Interviewer: The starting design is a nanobody against a bacterial YgiT-type zinc finger domain-containing protein.

The target is: MKITKSHNLCPLCGGTKKKGKTIFAVDLGFGVVVVREVPATVCSQCGADWIGDSVAKKLEKIVEEARKRHNLVEVMSLSK

The nanobody is: EVQLVESGGGLVQPGGSLRLSCTTSTSISSLYSIGWYRQAPGKQRELVASIKIGQPNRYADSMKGRFTISRDNARNTVFLEMNNLTTEDTAVYYCNAGLINSGGSTEYYWGQGTQVTVSS

Backbone model:
């Protein structure tokens, strides 16, 4: 990992990245899962975001369980 | 590992219109995000428009009302319709896709770009 002044800059548009929240959604074919309040690094200019490894593992588990339930729509929040 | 191919660029007079296309190597419904950026000579690359599932389409303020992003999932294609073009819209336009890879990291992929030139 490089330590530079530019690590806070968005590689897409050059804006400033900062800690924030995003929405993760996935279409499973039989249904849709939406997870709100997902911690991410978010570009303040273009809105691109990056979800880190530990949060992504939680999302994978949520999706895995949703595949078993086969609901048409699931919406939940990580902030609880 | 996502391949993006843009088309539809070219030379157009001020006030004219163009439609850009971007075809993806993977299903658009499996992408985290897809959209368009542009870069004019000597300027920073800027967002034009993007689609992120579960969120409203996003447009840069200067493009809202003139540009429309849309998609055709069956053809794995995203479009940018550009109307009322001015010389300030001259740039290379890039398709960009975001994917959350196995292992959790969000990664972004670029196409090669298509040139749009607005000149009388």
């Amino acid at each position: 990992m490089k330590i530079t002044k530019s690590h806070n800059l968005c590689p897409l548009c050059g804006g400033t990245k900062k800690k924030g929240k995003t929405i993760f959604a996935v279409d499973l074919g039989f249904g849709v899962v939406v997870v709100r309040e997902v911690p991410a690094t978010v570009c303040s200019q273009c809105g691109a975001d990056w979800i880190g490894d530990s949060v992504a593992k939680k999302l994978e588990k949520i999706v895995e369980e949703a595949r078993k339930r086969h609901n048409l729509v699931e919406v939940m929040s990580l902030s609880k | 590992e996502v391949q993006l191919v843009e088309s539809g660029g070219g030379l157009v007079q001020p006030g004219g219109s163009l439609r850009l296309s971007c075809t993806t190597s993977t299903s658009i419904s499996s992408l985290y995000s897809i959209g368009w950026y542009r870069q004019a000579p000597g300027k920073q690359r800027e967002l034009v428009a993007s689609i992120k599932i579960g969120q409203p389409n996003r447009y840069a303020d200067s493009m809202k009302g003139r540009f429309t992003i849309s998609r055709d999932n069956a053809r794995n294609t995203v479009f940018l319709e550009m109307n009322n073009l001015t010389t300030e819209d001259t740039a290379v336009y890039y398709c960009n896709a975001g994917l959350i890879n196995s292992g959790g990291s969000t990664e972004y992929y670029w196409g090669q770009g298509t040139q749009v030139t607005v000149s009388s």

Numbering sequentially along each chain, how does it sit?

Designer: Its framework and CDR2 cover the target's loops around L12 and C46, while Y32, K52 and Y108 converge on the target's strand residue D49. Its I100 and T106 meet the target's F24 and W50. All structures and binding changes here are computed predictions, not measurements.

Interviewer: With that as our template, how does G103Y+S105T look for binding?

Designer: Poor; predicted binding deteriorates. Both CDR3 positions originally skim the target near D53. Tyrosine finds no stable partner, threonine stays peripheral, and the binder's T106 loses its hydrogen bond to the target's I51 backbone. Added bulk may displace the loop.

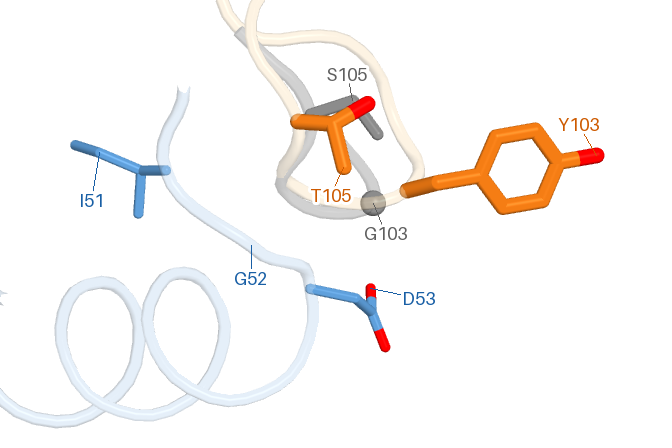
G103Y+S105T near target I51, G52 and D53, with old side chains gray, new ones orange and target residues blue. Throughout, dashed lines are the polar contacts of just the one model drawn; the discussion ignores those that don't recur across predictions.

Interviewer: Does G103V+S105H outperform the template?

Designer: No, it is predicted to underperform. Histidine gains a hydrogen bond to the target's D53, and valine grazes A56. But the binder's Y32 loses target F24 and I51, and T106 loses target W50, which may outweigh the new bond.

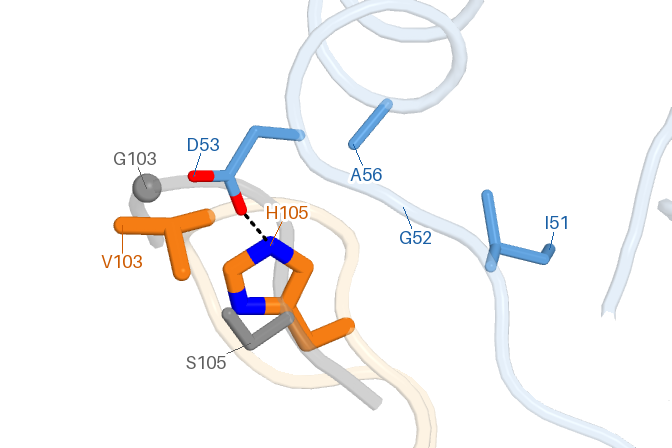
G103V+S105H beside target I51, G52, D53 and A56.

Interviewer: Characterise the effect of I100V+T106V.

Designer: Neutral: modelled binding is essentially unaltered. V100 still reaches the target's F24. V106, lacking threonine's hydroxyl, drops the bond to the target's I51 backbone and loosens against W50, apparently at little net cost.

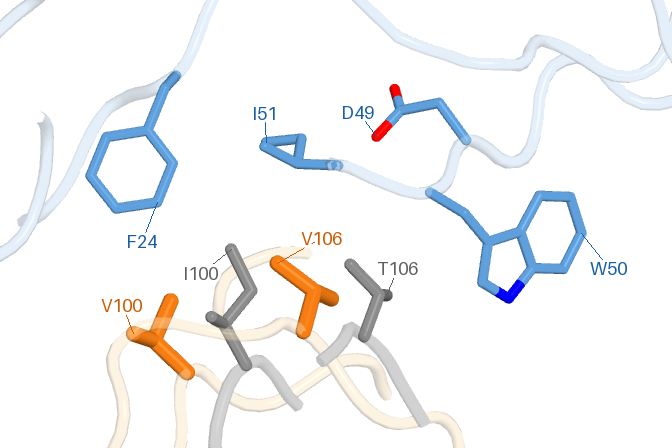
I100V+T106V with target F24, D49, W50 and I51.

Interviewer: How does S30L look?

Designer: Unremarkable, with predicted binding unchanged. Neither side chain at this CDR1 position makes lasting contact with the target.

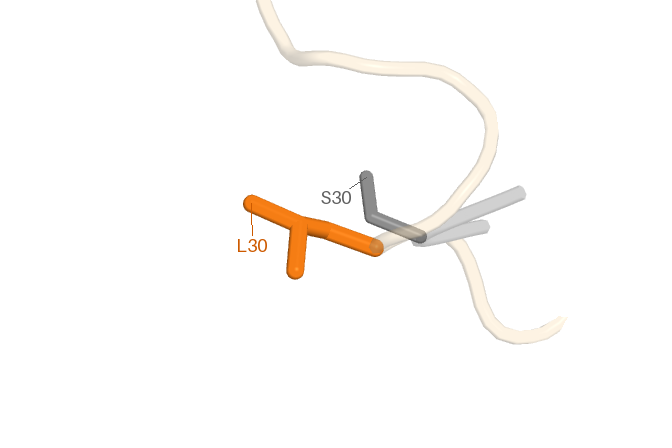
S30L, with no target residue close enough to draw.

Interviewer: Does G54Y+Y108N beat the template?

Designer: No, it falls far short in the prediction. In CDR2, Y54 settles against the target's A25. In CDR3, however, Y108 lies across target L12, A48 and W50 and hydrogen-bonds to the D49 backbone, whereas asparagine keeps only L12. I suspect that loss, though the substitutions come together.

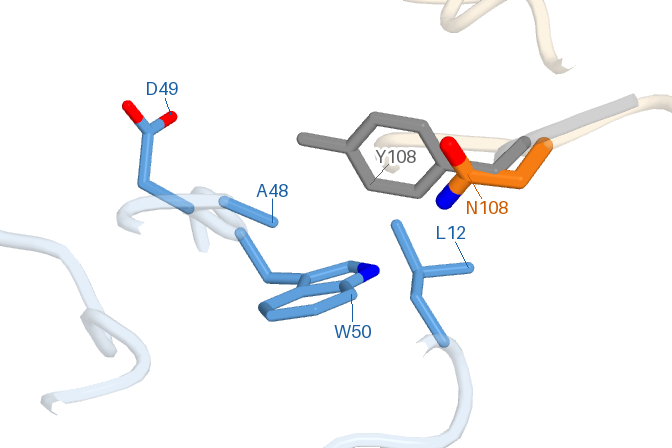
Y108N with target L12, A48, D49 and W50.

Interviewer: What is the effect of I100V alone?

Designer: Neutral: computed binding holds about level. Both side chains rest against the target's F24, so isoleucine's extra carbon seems dispensable.

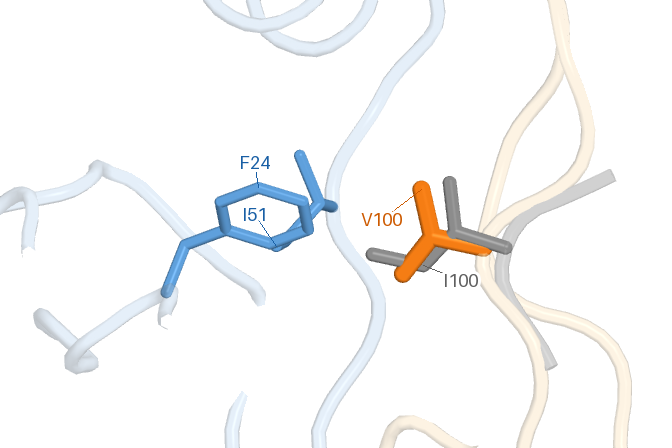
I100V beside target F24 and I51.

Interviewer: How does Y32N+Y108T look?

Designer: Very poor; predicted binding deteriorates sharply. In CDR1, N32 trades tyrosine's contacts with target F24, D49 and I51 for a hydrogen bond to the I23 backbone. T108 retains only the target's L12. Both aromatic anchors around D49 are gone.

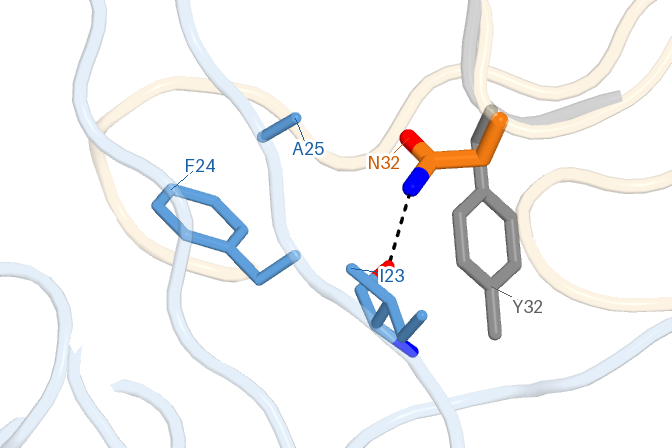
Y32N near target I23, F24 and A25, with the old binder laid onto the new pose.

Interviewer: Does Y108G outperform the template?

Designer: No, it is predicted to underperform badly. Glycine keeps none of tyrosine's contacts, and the binder's nearby T106 also loses its packing against target W50. This mutant isolates position 108 and shows how much depends on its side chain.

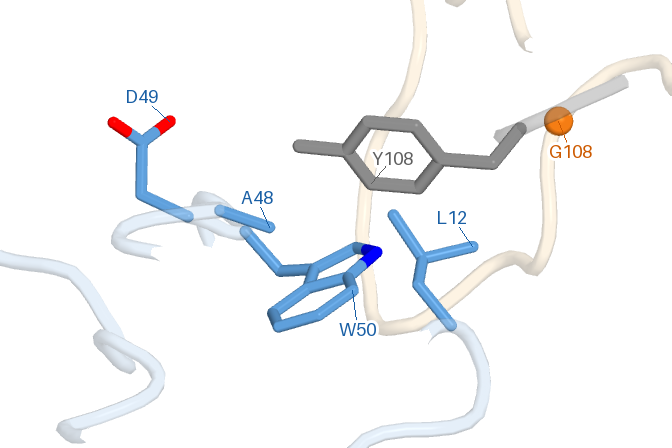
Y108G with target L12, A48, D49 and W50.

Interviewer: Characterise T106D+Y108H.

Designer: Strongly unfavourable: modelled binding suffers greatly. H108 preserves contact with target L12 and W50, but not A48 or the D49 backbone. D106 loses threonine's bond to target I51 and only brushes W50.

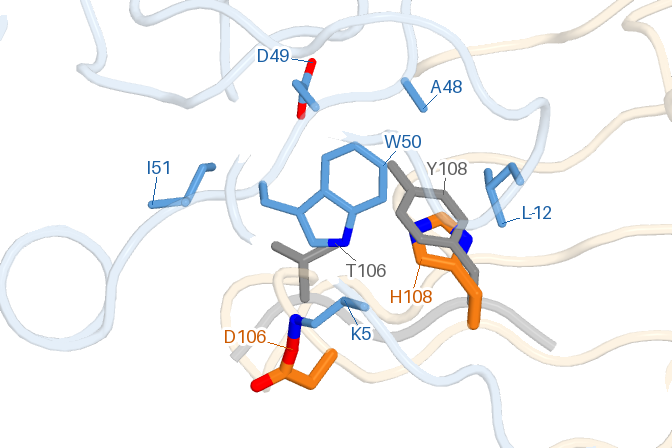
T106D+Y108H among target K5, L12, A48, D49, W50 and I51.

Interviewer: And how does Y108H look by itself?

Designer: Poor; predicted binding declines, though less steeply. The smaller ring again holds target L12 and W50 without tyrosine's hydrogen bond. The comparison suggests that T106D adds its own penalty, perhaps by placing charge beside the tryptophan.

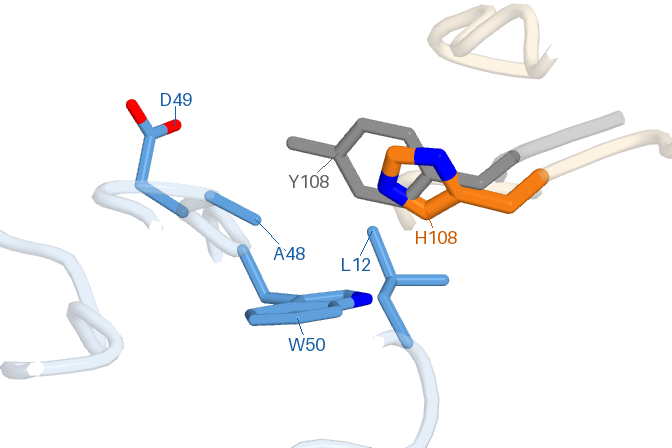
Y108H with target L12, A48, D49 and W50.

Interviewer: Does Q55E do better than the template?

Designer: No, it is predicted to do worse. Either CDR2 side chain only skims target T22 and I23, but the binder's K52 and R58 lose backbone bonds to target G47 and Q45. The new charge may disturb these basic neighbours.

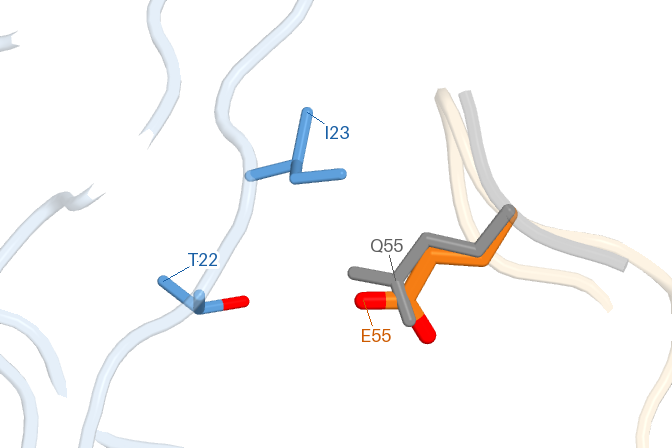
Q55E near target T22 and I23.

Interviewer: What effect does Y32H have?

Designer: Favourable: predicted binding improves, and this becomes the template. Histidine gives up tyrosine's packing against target F24 and I51, but keeps the D49 hydrogen bond and adds one to T22. A compact polar ring seems to suit this spot.

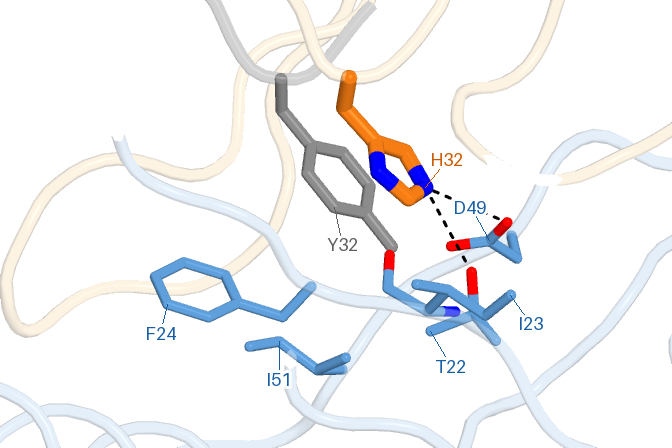
Y32H with target T22, I23, F24, D49 and I51.

Interviewer: How does I53V+Y108D look on that template?

Designer: Very poor; computed binding drops steeply. The shorter V53 in CDR2 slackens against the target's A25. D108 keeps only target L12 and brings negative charge to a largely hydrophobic patch beside D49, probably the greater problem.

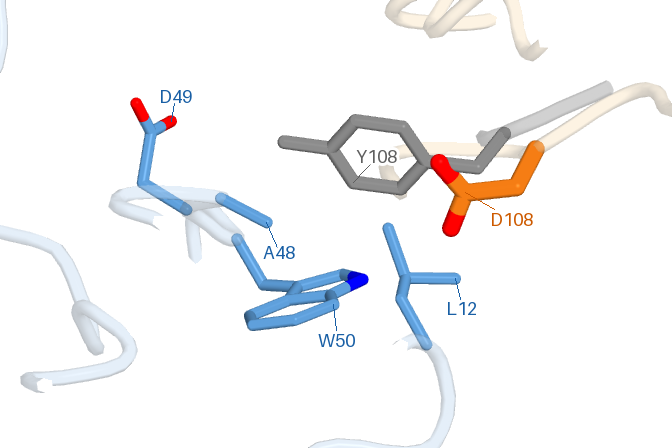
Y108D with target L12, A48, D49 and W50.

Interviewer: Does K52V+Y108Q outperform the template?

Designer: No, it underperforms in the model. Valine touches the target's G47 but cannot reproduce lysine's backbone bond there or its salt bridge with D49. Q108 holds only target L12. The contacts don't explain why this costs less than several other mutants at 108.

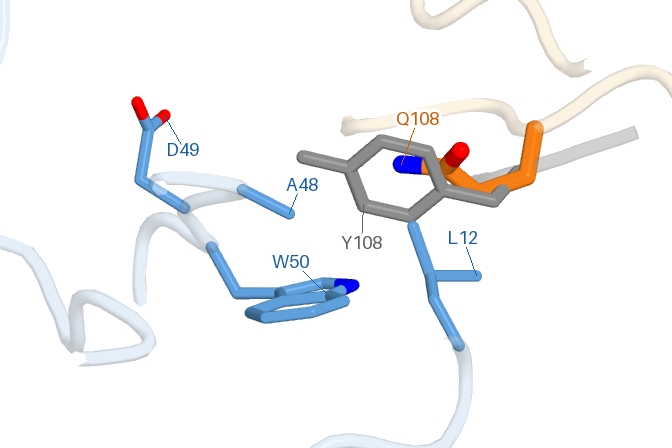
Y108Q with target L12, A48, D49 and W50.

Interviewer: Characterise H32A+K52Y.

Designer: Unfavourable: predicted binding suffers. Alanine loses touch with the target, and tyrosine merely grazes its G47, A48 and D49. The pair removes both a hydrogen bond and the salt bridge to D49, a plausible cause.

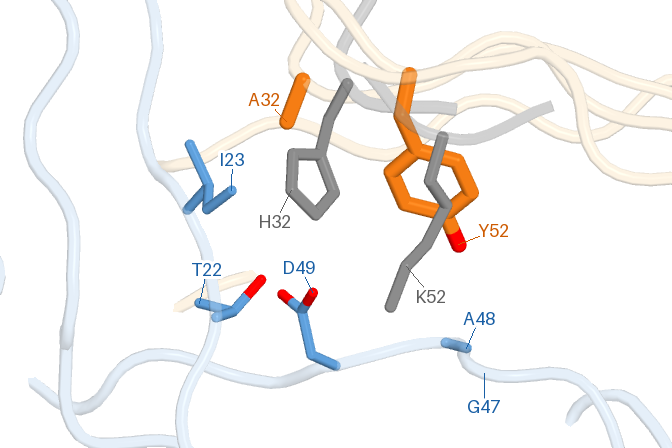
H32A+K52Y near target T22, I23, G47, A48 and D49.

Interviewer: How does G54V+S102L look?

Designer: Promising: predicted binding improves, and both substitutions enter the template. V54 firms up a glancing contact with the target's I23. In CDR3, where serine hardly reaches target E60, L102 nestles among F24 and the helix residues L59, E60 and V63. Burying that greasy surface likely helps, though neither substitution is tested alone.

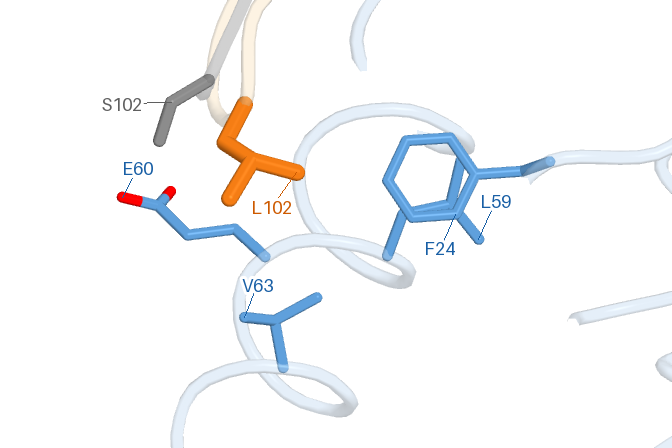
S102L against target F24, L59, E60 and V63.

Interviewer: Does I100V+G103P+S105G outperform this template?

Designer: Yes, it is predicted to, and all three carry forward. V100 keeps target F24 and I51, P103 now leans on the helix at K57, and G105 remains peripheral. The binder's G104 and T106 gain backbone hydrogen bonds to target D53 and I51. Its L102 exchanges target V63 for A56, and H32 lets go of T22. Rigid proline and flexible glycine may together shape a better-fitting loop.

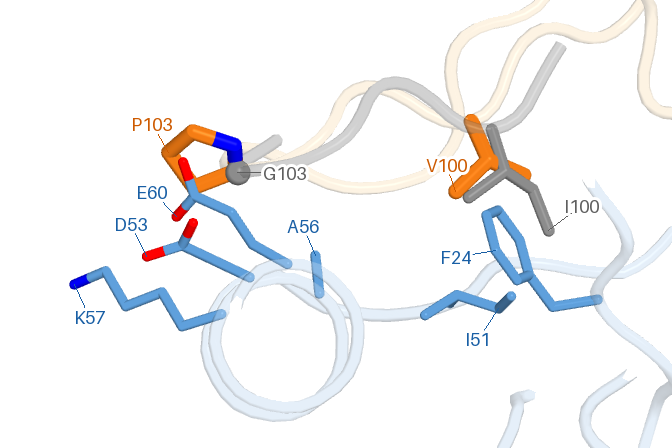
I100V and G103P with target F24, I51, D53, A56, K57 and E60.

Interviewer: What is the effect of G105W+Y108W?

Designer: Strongly unfavourable: modelled binding falls a long way. W108 still covers target L12, A48 and W50 but loses D49, including the backbone bond. W105 makes only fleeting contact despite its size, and the binder's G104 loses its bond to target D53. Either substitution could be responsible.

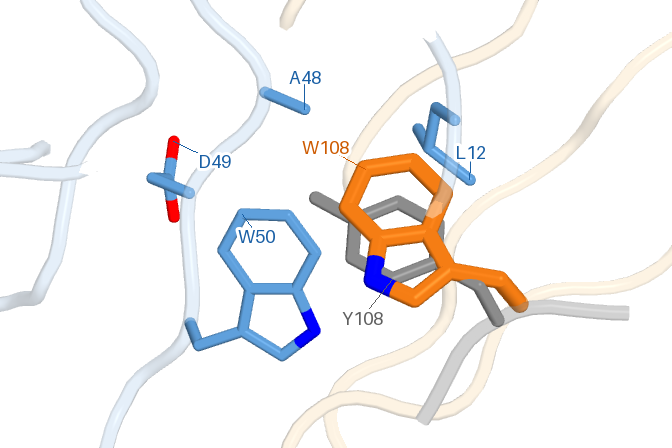
Y108W with target L12, A48, D49 and W50.

Interviewer: How does R58E look?

Designer: Unremarkable, with predicted binding about unchanged, so arginine stays. This CDR2 residue hydrogen-bonds to the target's Q45 and C46 backbone and lies against C46 and G47, while glutamate scarcely reaches them. The contacts don't explain why that loss is tolerated.

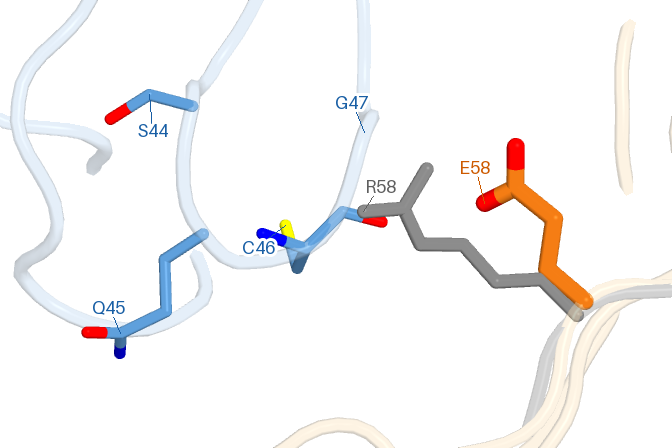
R58E beside target S44, Q45, C46 and G47.

Interviewer: Which design comes out best?

Designer: The one carrying Y32H+G54V+I100V+S102L+G103P+S105G. Its modelled interface is confident, and its predicted binding is far better than the start's.

Its sequence is: EVQLVESGGGLVQPGGSLRLSCTTSTSISSLHSIGWYRQAPGKQRELVASIKIVQPNRYADSMKGRFTISRDNARNTVFLEMNNLTTEDTAVYYCNAGLVNLPGGTEYYWGQGTQVTVSS

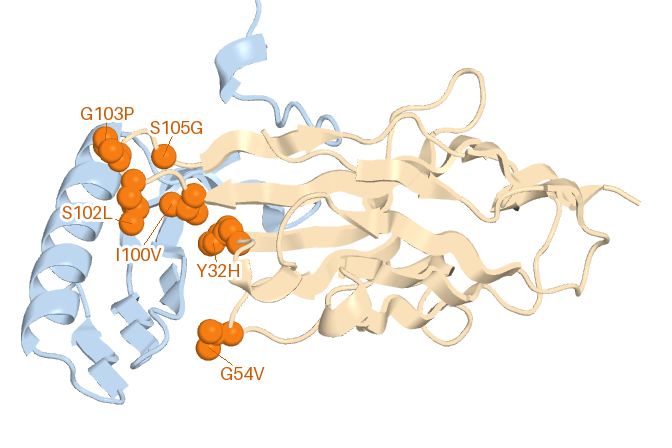
The final complex, with target pale blue, binder pale orange and substituted side chains as orange spheres.

Interviewer: So what does this target want from a binder?

Designer: The predictions favour tyrosine at binder position 108, spanning target L12, A48 and W50 while bonding to the D49 backbone. Every mutant replacing it fares worse. They also favour H32 and K52 as polar partners for the target's D49. The binder's framework Y37, R45, L47 and W110 cover the target's loops, though their importance is untested.

The gains come with hydrophobic residues at binder 54 and 102, facing target I23 and the F24–helix patch, and with proline at 103 and glycine at 105. Position 100 accepts isoleucine or valine, and the substitutions tried at 30 and 58 matter little. The predictions discourage acidic residues at 55, 106 and 108, and larger side chains at 105, although those last always come with another substitution.